# Shaping a nanobody against amidophosphoribosyltransferase

An aspartate at the start of a helix marked this site on amidophosphoribosyltransferase from Candidatus Cloacimonadota. The starting nanobody surrounded it with hydrogen bonds from CDR1 and CDR2, while CDR3 lay farther along the helix and against neighbouring loops. All structures and binding outcomes described here were computed predictions, and none was measured.

Target sequence: MKLFDLLIPPVCLACHSRLDNAKETICGECKERVALLAEDYCTKCGSPLVDSICESCAEHSYSFDLHRSVYRYGDVVQSLVHCFKYNERRKVAGYFGSAMRARAAQTDEYSGFDCIIPVPLHRVRRRERGYNQSELLGRELAKGLGIPYRELVSRRLYTLSQTRLTKQQRERNLEGAFRLKRSADLAGKNIIIVDDVFTTGTTVDRISKLLKDKGAAKVAVLTAARA

Starting nanobody: QVQLVESGGGLVQAGGSLRLSCAASGFTISSSNAHWYRQAPGKEREWVAAIFGYSGSTHYADSVKGRFTISRDNAKNTVYLQMNSLKPEDTAVYYCNVIGWPSPLDFGSYWGQGTQVTVSA

Predicted starting complex, target first:
Amino acid sequence: MKLFDLLIPPVCLACHSRLDNAKETICGECKERVALLAEDYCTKCGSPLVDSICESCAEHSYSFDLHRSVYRYGDVVQSLVHCFKYNERRKVAGYFGSAMRARAAQTDEYSGFDCIIPVPLHRVRRRERGYNQSELLGRELAKGLGIPYRELVSRRLYTLSQTRLTKQQRERNLEGAFRLKRSADLAGKNIIIVDDVFTTGTTVDRISKLLKDKGAAKVAVLTAARA
Amino acid sequence: QVQLVESGGGLVQAGGSLRLSCAASGFTISSSNAHWYRQAPGKEREWVAAIFGYSGSTHYADSVKGRFTISRDNAKNTVYLQMNSLKPEDTAVYYCNVIGWPSPLDFGSYWGQGTQVTVSA
């Protein structure tokens, strides 16, 4: 199967309509379809509340202290996430990165942190894609907040539903999908984790638990979109 | 695990019609954006049509507007491309593309193997 570069400037990254300005990421119609998250949200995970209840936190015991997103996941955001992972990384990094910086500046919730880390990409995906989109977002946010970007966590090979795994292999899989890099010093540190999309929160929760178990004081999460 | 299978291609005379199908397995296409692409011999792959997952909004390349219709049946987990008033210039291998999360930990972009459409004069 031939995989061609799907980008034909100057077109909207969401709907493929022609752009009047080649510097734009999405057209005016698609900008109107991008939904911001509602004001009435869970103070911990950032989910919209239903009758003052956060269903996500009722189902999950999250280890992070807070999570926020900018956008509600939808048609346009879905296309941008695709382009971010496969095509127009710089345009999308700028688009999401600017929005995340603005969101972090809206309140004091992201003040007083020591560093920003990305959700690590599995090494196979990193080779295929050639970059980690969360690194691009993390570097944008670090510049905006004036604190260091660090890479403290790596992603191990994750194998699901393998009935032939040895006991030792199963134990390694159960120990976690993520590992702290040897040089990390977390004692008393406040850390921001950055990713593009928050779904169930399982990925960032596993990283948060690892950081907390290794001495981090506060762990916040910031994502471009919530699905 | 995720598999997209295109079907419905074939040989047709100019002015005729074909309906392409893209059946998904291992992945539920509801709420996913889906696309059709095509590639003629010796040419680059070109985008043909899209259907947005949430809104159902459809979009078409200028070369096919008014002749092609993209649709989706969520109960059958299938994306369609109805191609009417076919021209020799529509001759190509047609590919289905669906994007989304097959698991909570990974975002994916999935492609079928393609189905040949040949339009004779």

The aspartate was Asp75, and its helix also presented Gln78, Ser79, His82 and Tyr86. Numbering is sequential along each chain and follows no antibody scheme. Each trial altered the baseline, the best binder up to that point, and was compared with it.

## CDR1 and CDR2 at the start of the helix

Trial 1 introduced S31T/Y54R, and predicted binding was much weaker. Binder Ser31 had made a backbone hydrogen bond to target Gln78, while binder Tyr54 lay against target Gly74 and Asp75, with a backbone hydrogen bond to the latter. The variant could not be placed reliably on the target, and the effects of the two substitutions could not be separated. The starting design remained the baseline.

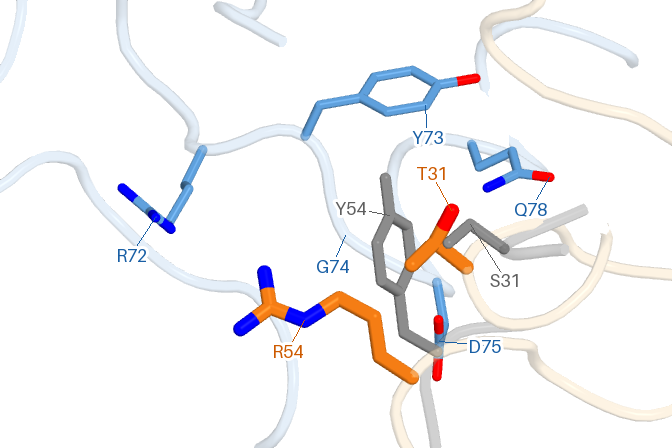
S31T/Y54R near target Gly74, Asp75 and Gln78, with old side chains in gray, new ones in orange and target residues in blue. The close-ups each come from a single predicted structure, whose polar contacts are dashed; some don't hold up in repeat predictions, and the text doesn't count them.

## CDR3 and CDR1 along the helix and nearby loops

In trial 2, L105F left predicted binding essentially unchanged. The binder's leucine had only grazed target Arg155 and Thr203, and the phenylalanine found no consistent partner. The position probably contributed too little at this stage for an exchange of hydrophobic side chains to matter, and leucine stayed.

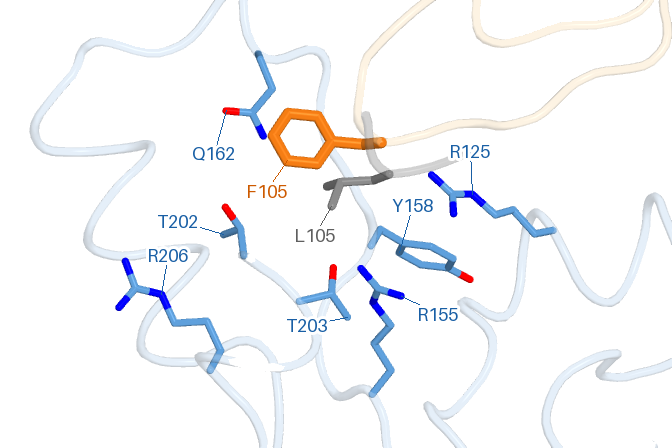
L105F, with target residues including Arg155, Gln162 and Thr203.

Trial 3 combined I99S/S109N, and predicted affinity increased. Binder Ile99 had rested against target Gln78 and His82; serine gave up the Gln78 contact but added a hydrogen bond to His82. At binder position 109, asparagine kept the serine's contact with target Tyr86, gained a backbone hydrogen bond to it and also reached His82. Polar groups plausibly suited this polar helix face, although neither substitution could be credited alone. Both entered the baseline.

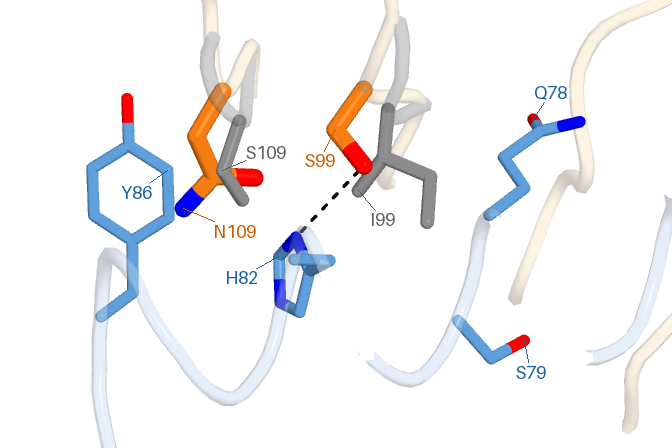
I99S/S109N beside target Gln78, Ser79, His82 and Tyr86.

With N33L/Y54G in trial 4, the predicted effect was strongly negative. Binder Asn33 had hydrogen-bonded to the backbone of target Asp75 and to Ser79, and had both packing and a backbone hydrogen bond with Gln78. Leucine cannot form side-chain hydrogen bonds, and glycine removed the ring of binder Tyr54. Either loss might explain why no dependable complex emerged, and the pair was dropped.

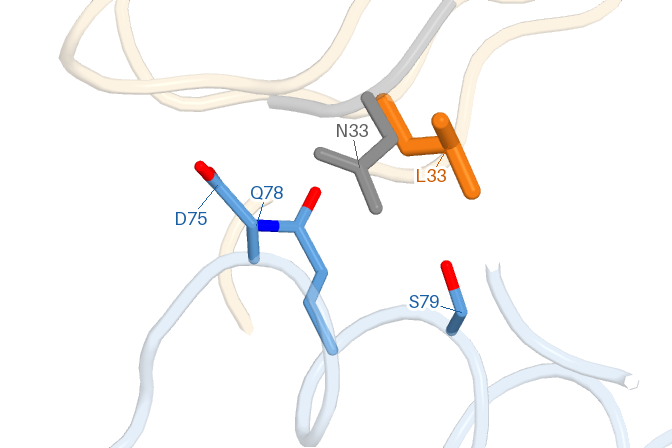
N33L laid onto the earlier design's pose, beside target Asp75, Gln78 and Ser79.

Trial 5 made the substitution S103T, which improved predicted binding. The binder's serine had just brushed target Gln162, and the threonine held no persistent contact in this model, so the contacts did not explain the gain. Its branched side chain may have restricted CDR3 to a more suitable shape. Thr103 was carried forward.

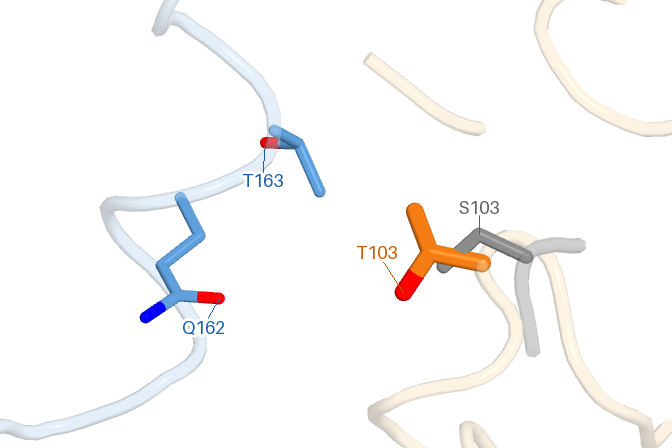
S103T near target Gln162 and Thr163.

S32L, in trial 6, reduced predicted binding. Both serine and leucine made only marginal contact with target Gln78, leaving no clear cause at the interface. A larger hydrophobic group might have fitted CDR1 less comfortably. The baseline kept Ser32.

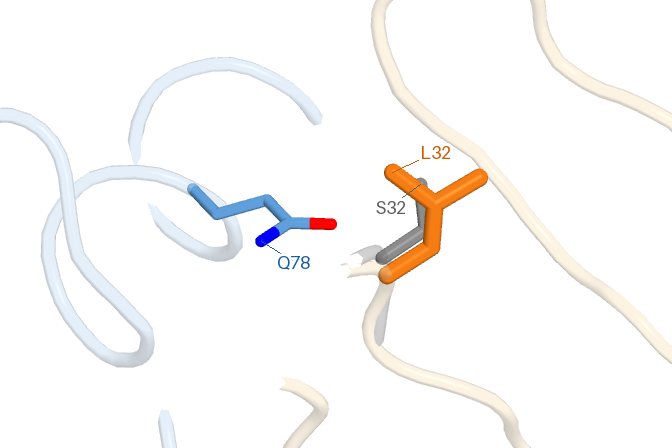
S32L beside target Gln78.

## CDR2 around target Cys15 and Gly74

Trial 7 tested H59L, and predicted affinity decreased sharply. Binder His59 had lain against Cys15 in a target loop, whereas the leucine variant had no convincing bound arrangement. The flat shape or polarity of histidine may have supplied something that a branched hydrocarbon could not. His59 was retained.

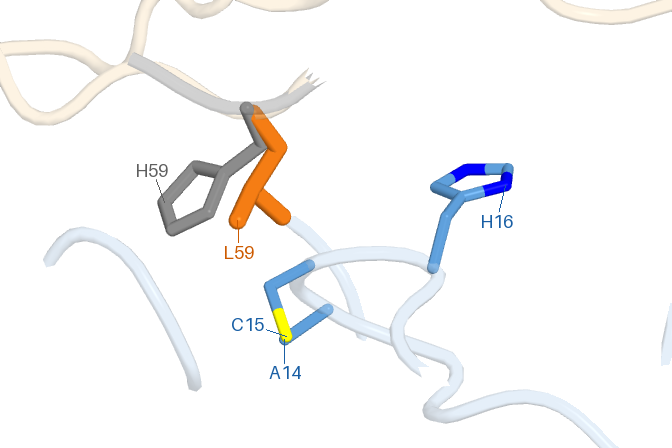
H59L superimposed on the earlier design's pose, with target Ala14, Cys15 and His16.

Trial 8 applied Y54G alone, and predicted binding was far weaker. Glycine had no side chain to replace the tyrosine's packing on target Gly74 and Asp75, and the binder's placement became uncertain. Added flexibility may also have loosened the CDR2 turn around Asp75. This substitution could therefore have been enough to cause the loss in trial 4, which left the effect of N33L unknown. The baseline did not change.

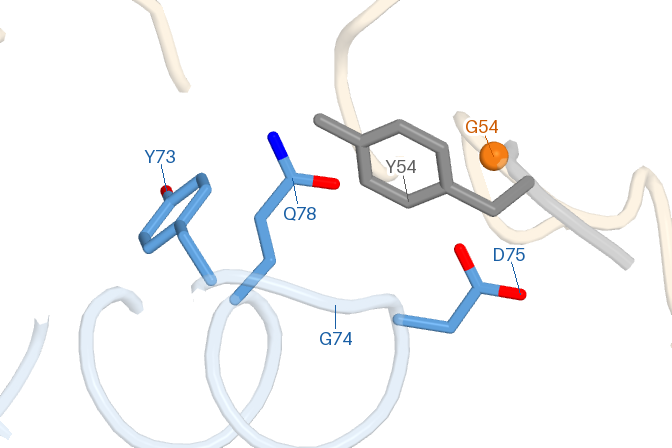
Y54G near target Tyr73, Gly74, Asp75 and Gln78.

## CDR3 around target Gln162 and His82

In trial 9, T103G had a negative predicted effect. The binder's threonine had lacked a steady partner; glycine lightly touched target Gln162, and binder Leu105 gained packing against target Thr203. Extra contact thus did not guarantee a better design. Threonine stayed, having outperformed both serine and glycine, which was consistent with a benefit from restraining the loop.

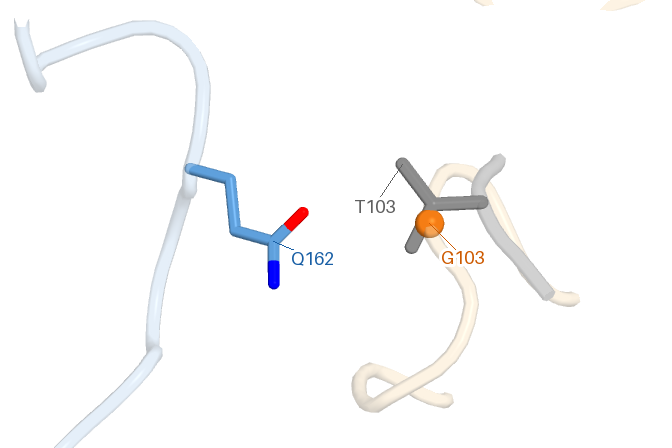
T103G beside target Gln162.

Trial 10 introduced S99Y, and predicted binding was stronger. The serine's hydrogen bond to target His82 gave way to a tyrosine that packed along Gln78, Ser79 and His82 and hydrogen-bonded to Ser79. Binder Asn109 also gained a hydrogen bond to His82. Tyrosine appeared to combine the bulk of the original isoleucine with the hydrogen-bonding ability of serine, and it joined the baseline.

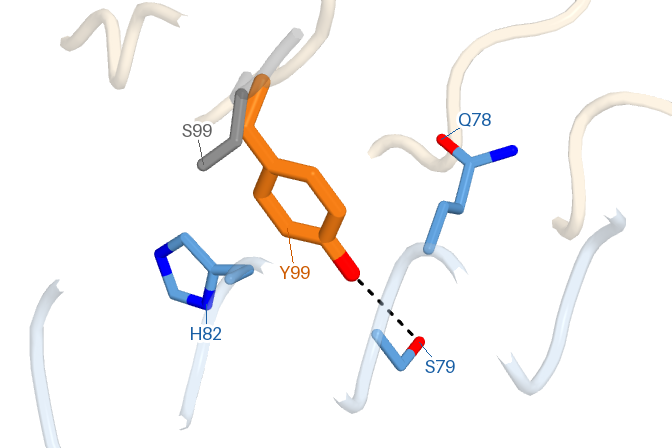
S99Y with target Gln78, Ser79 and His82.

N109D followed in trial 11 and greatly reduced predicted binding. Like asparagine, aspartate hydrogen-bonded to target His82 and packed against His82 and Tyr86, so the contacts gave no explanation. The two side chains are similar in shape, but aspartate is charged, and stripping water from its carboxylate may have been costly. Asn109 remained.

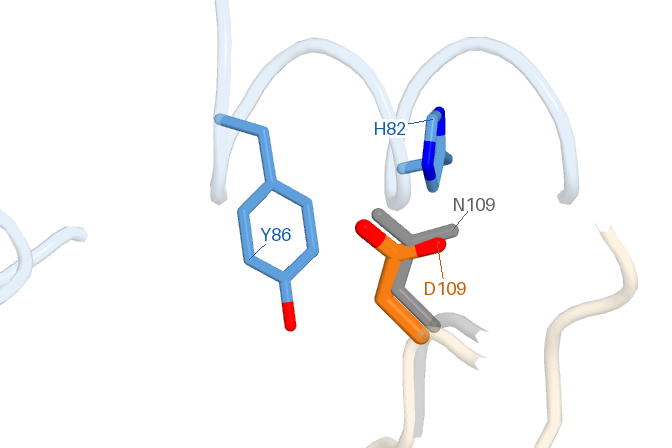
N109D next to target His82 and Tyr86.

With P102I in trial 12, predicted affinity decreased. Binder Pro102 had sat against target Thr163, which isoleucine scarcely reached. Elsewhere, binder Asn33 exchanged its backbone hydrogen bond to target Gln78 for a side-chain one. Proline's ring constrains the backbone and may have held CDR3 close to the target loop. The substitution was discarded.

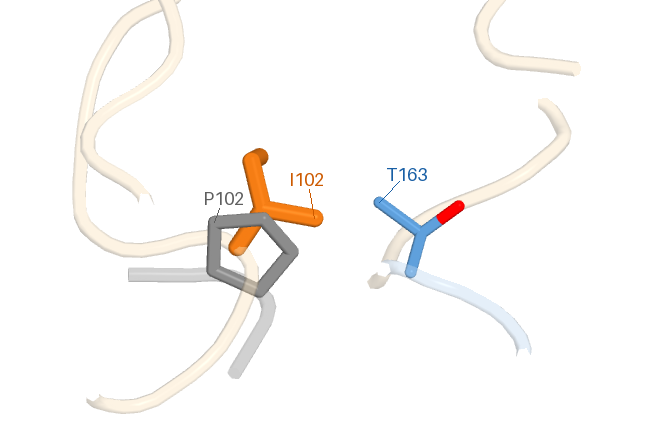
P102I beside target Thr163.

## CDR2 beside target Asp75

Trial 13 introduced F52D, with a strongly negative predicted effect. Binder Phe52 had bridged two parts of the target, touching Ala14 and Cys15 as well as Asp75. The variant yielded no trustworthy binding geometry and was set aside. Aspartate removed the aromatic surface and would probably have put a negative charge next to that of Asp75.

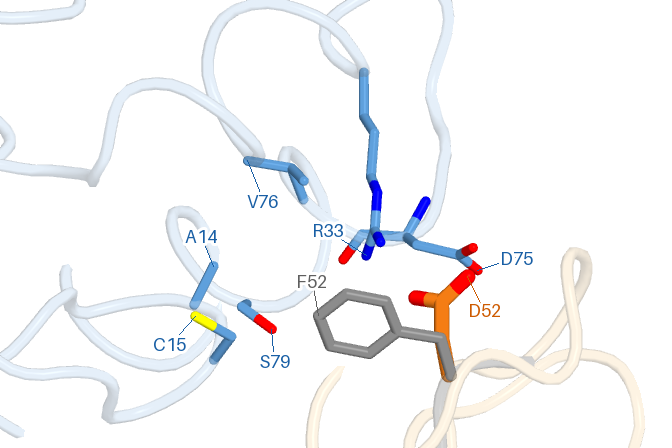
F52D laid onto the earlier design's pose, near target Ala14, Cys15, Arg33 and Asp75.

In trial 14, F52Q made predicted binding much weaker. Again, no reliable complex replaced the one in which phenylalanine spanned the target's loop and helix. Because glutamine is neutral, charge repulsion could not explain both results, and loss of the ring's packing was the likelier common cause. Phe52 stayed in the baseline.

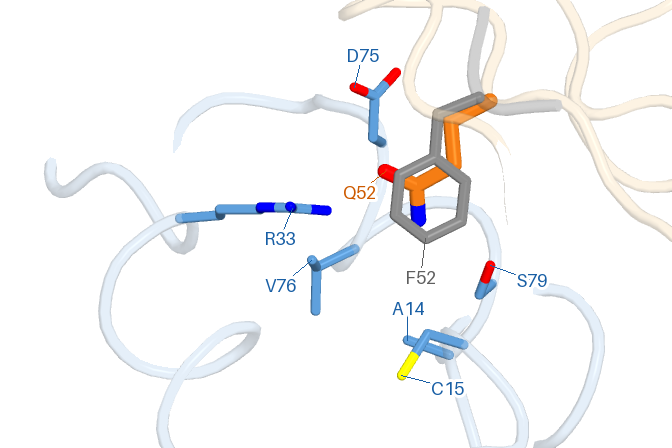
F52Q superimposed on the earlier design's pose, near target Ala14, Cys15, Arg33 and Asp75.

Trial 15 tested Y54K, and predicted affinity decreased steeply. Lysine preserved the backbone hydrogen bond to target Asp75 but lost the tyrosine's packing on Gly74 and Asp75. A positive charge near the aspartate apparently did not compensate. Together with the glycine and arginine variants, this suggested that the ring mattered at binder position 54, and tyrosine was kept.

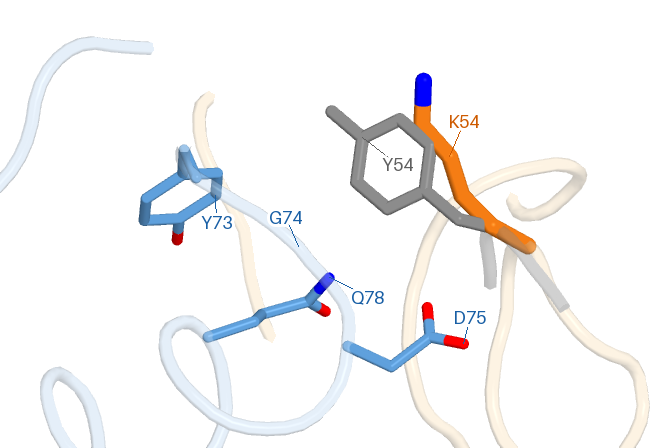
Y54K with target Tyr73, Gly74, Asp75 and Gln78.

## The whole interface

The best design came from trial 10 and carried I99Y/S103T/S109N relative to the start. Its predicted binding was much stronger than that of the starting nanobody, and its interface was modelled with confidence.

Final nanobody: QVQLVESGGGLVQAGGSLRLSCAASGFTISSSNAHWYRQAPGKEREWVAAIFGYSGSTHYADSVKGRFTISRDNAKNTVYLQMNSLKPEDTAVYYCNVYGWPTPLDFGNYWGQGTQVTVSA

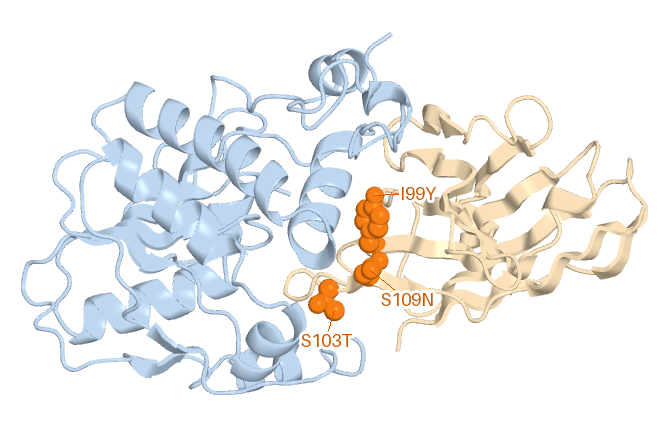
The final complex, with the target in pale blue, the binder in pale orange and side chains that differ from the start as orange spheres.

In the final model, binder Trp101 lay against target Tyr73, Val197 and Thr199, and binder Phe107 against target Val81, His82, Lys85 and Tyr86; neither position was varied. Binder Thr103 packed against target Thr163 and Arg170, and binder Leu105 against target Arg170 and Leu174, although these contacts had not been steady in the earlier comparisons.

Around target Asp75 and Cys15, the predictions favored keeping the rings of binder Phe52, Tyr54 and His59, alongside the hydrogen bonds from binder Asn33 and the CDR2 turn. Along the target helix, they favored a tyrosine at binder position 99 that could both pack and hydrogen-bond, and a neutral amide at 109. Within CDR3, they preferred proline at 102 and threonine at 103, possibly for control of loop shape. They weighed against leucine at binder position 32, a negative charge at 109, and trading the CDR2 rings for the small, aliphatic, polar or charged side chains tried, even when the new charge seemed to complement the target.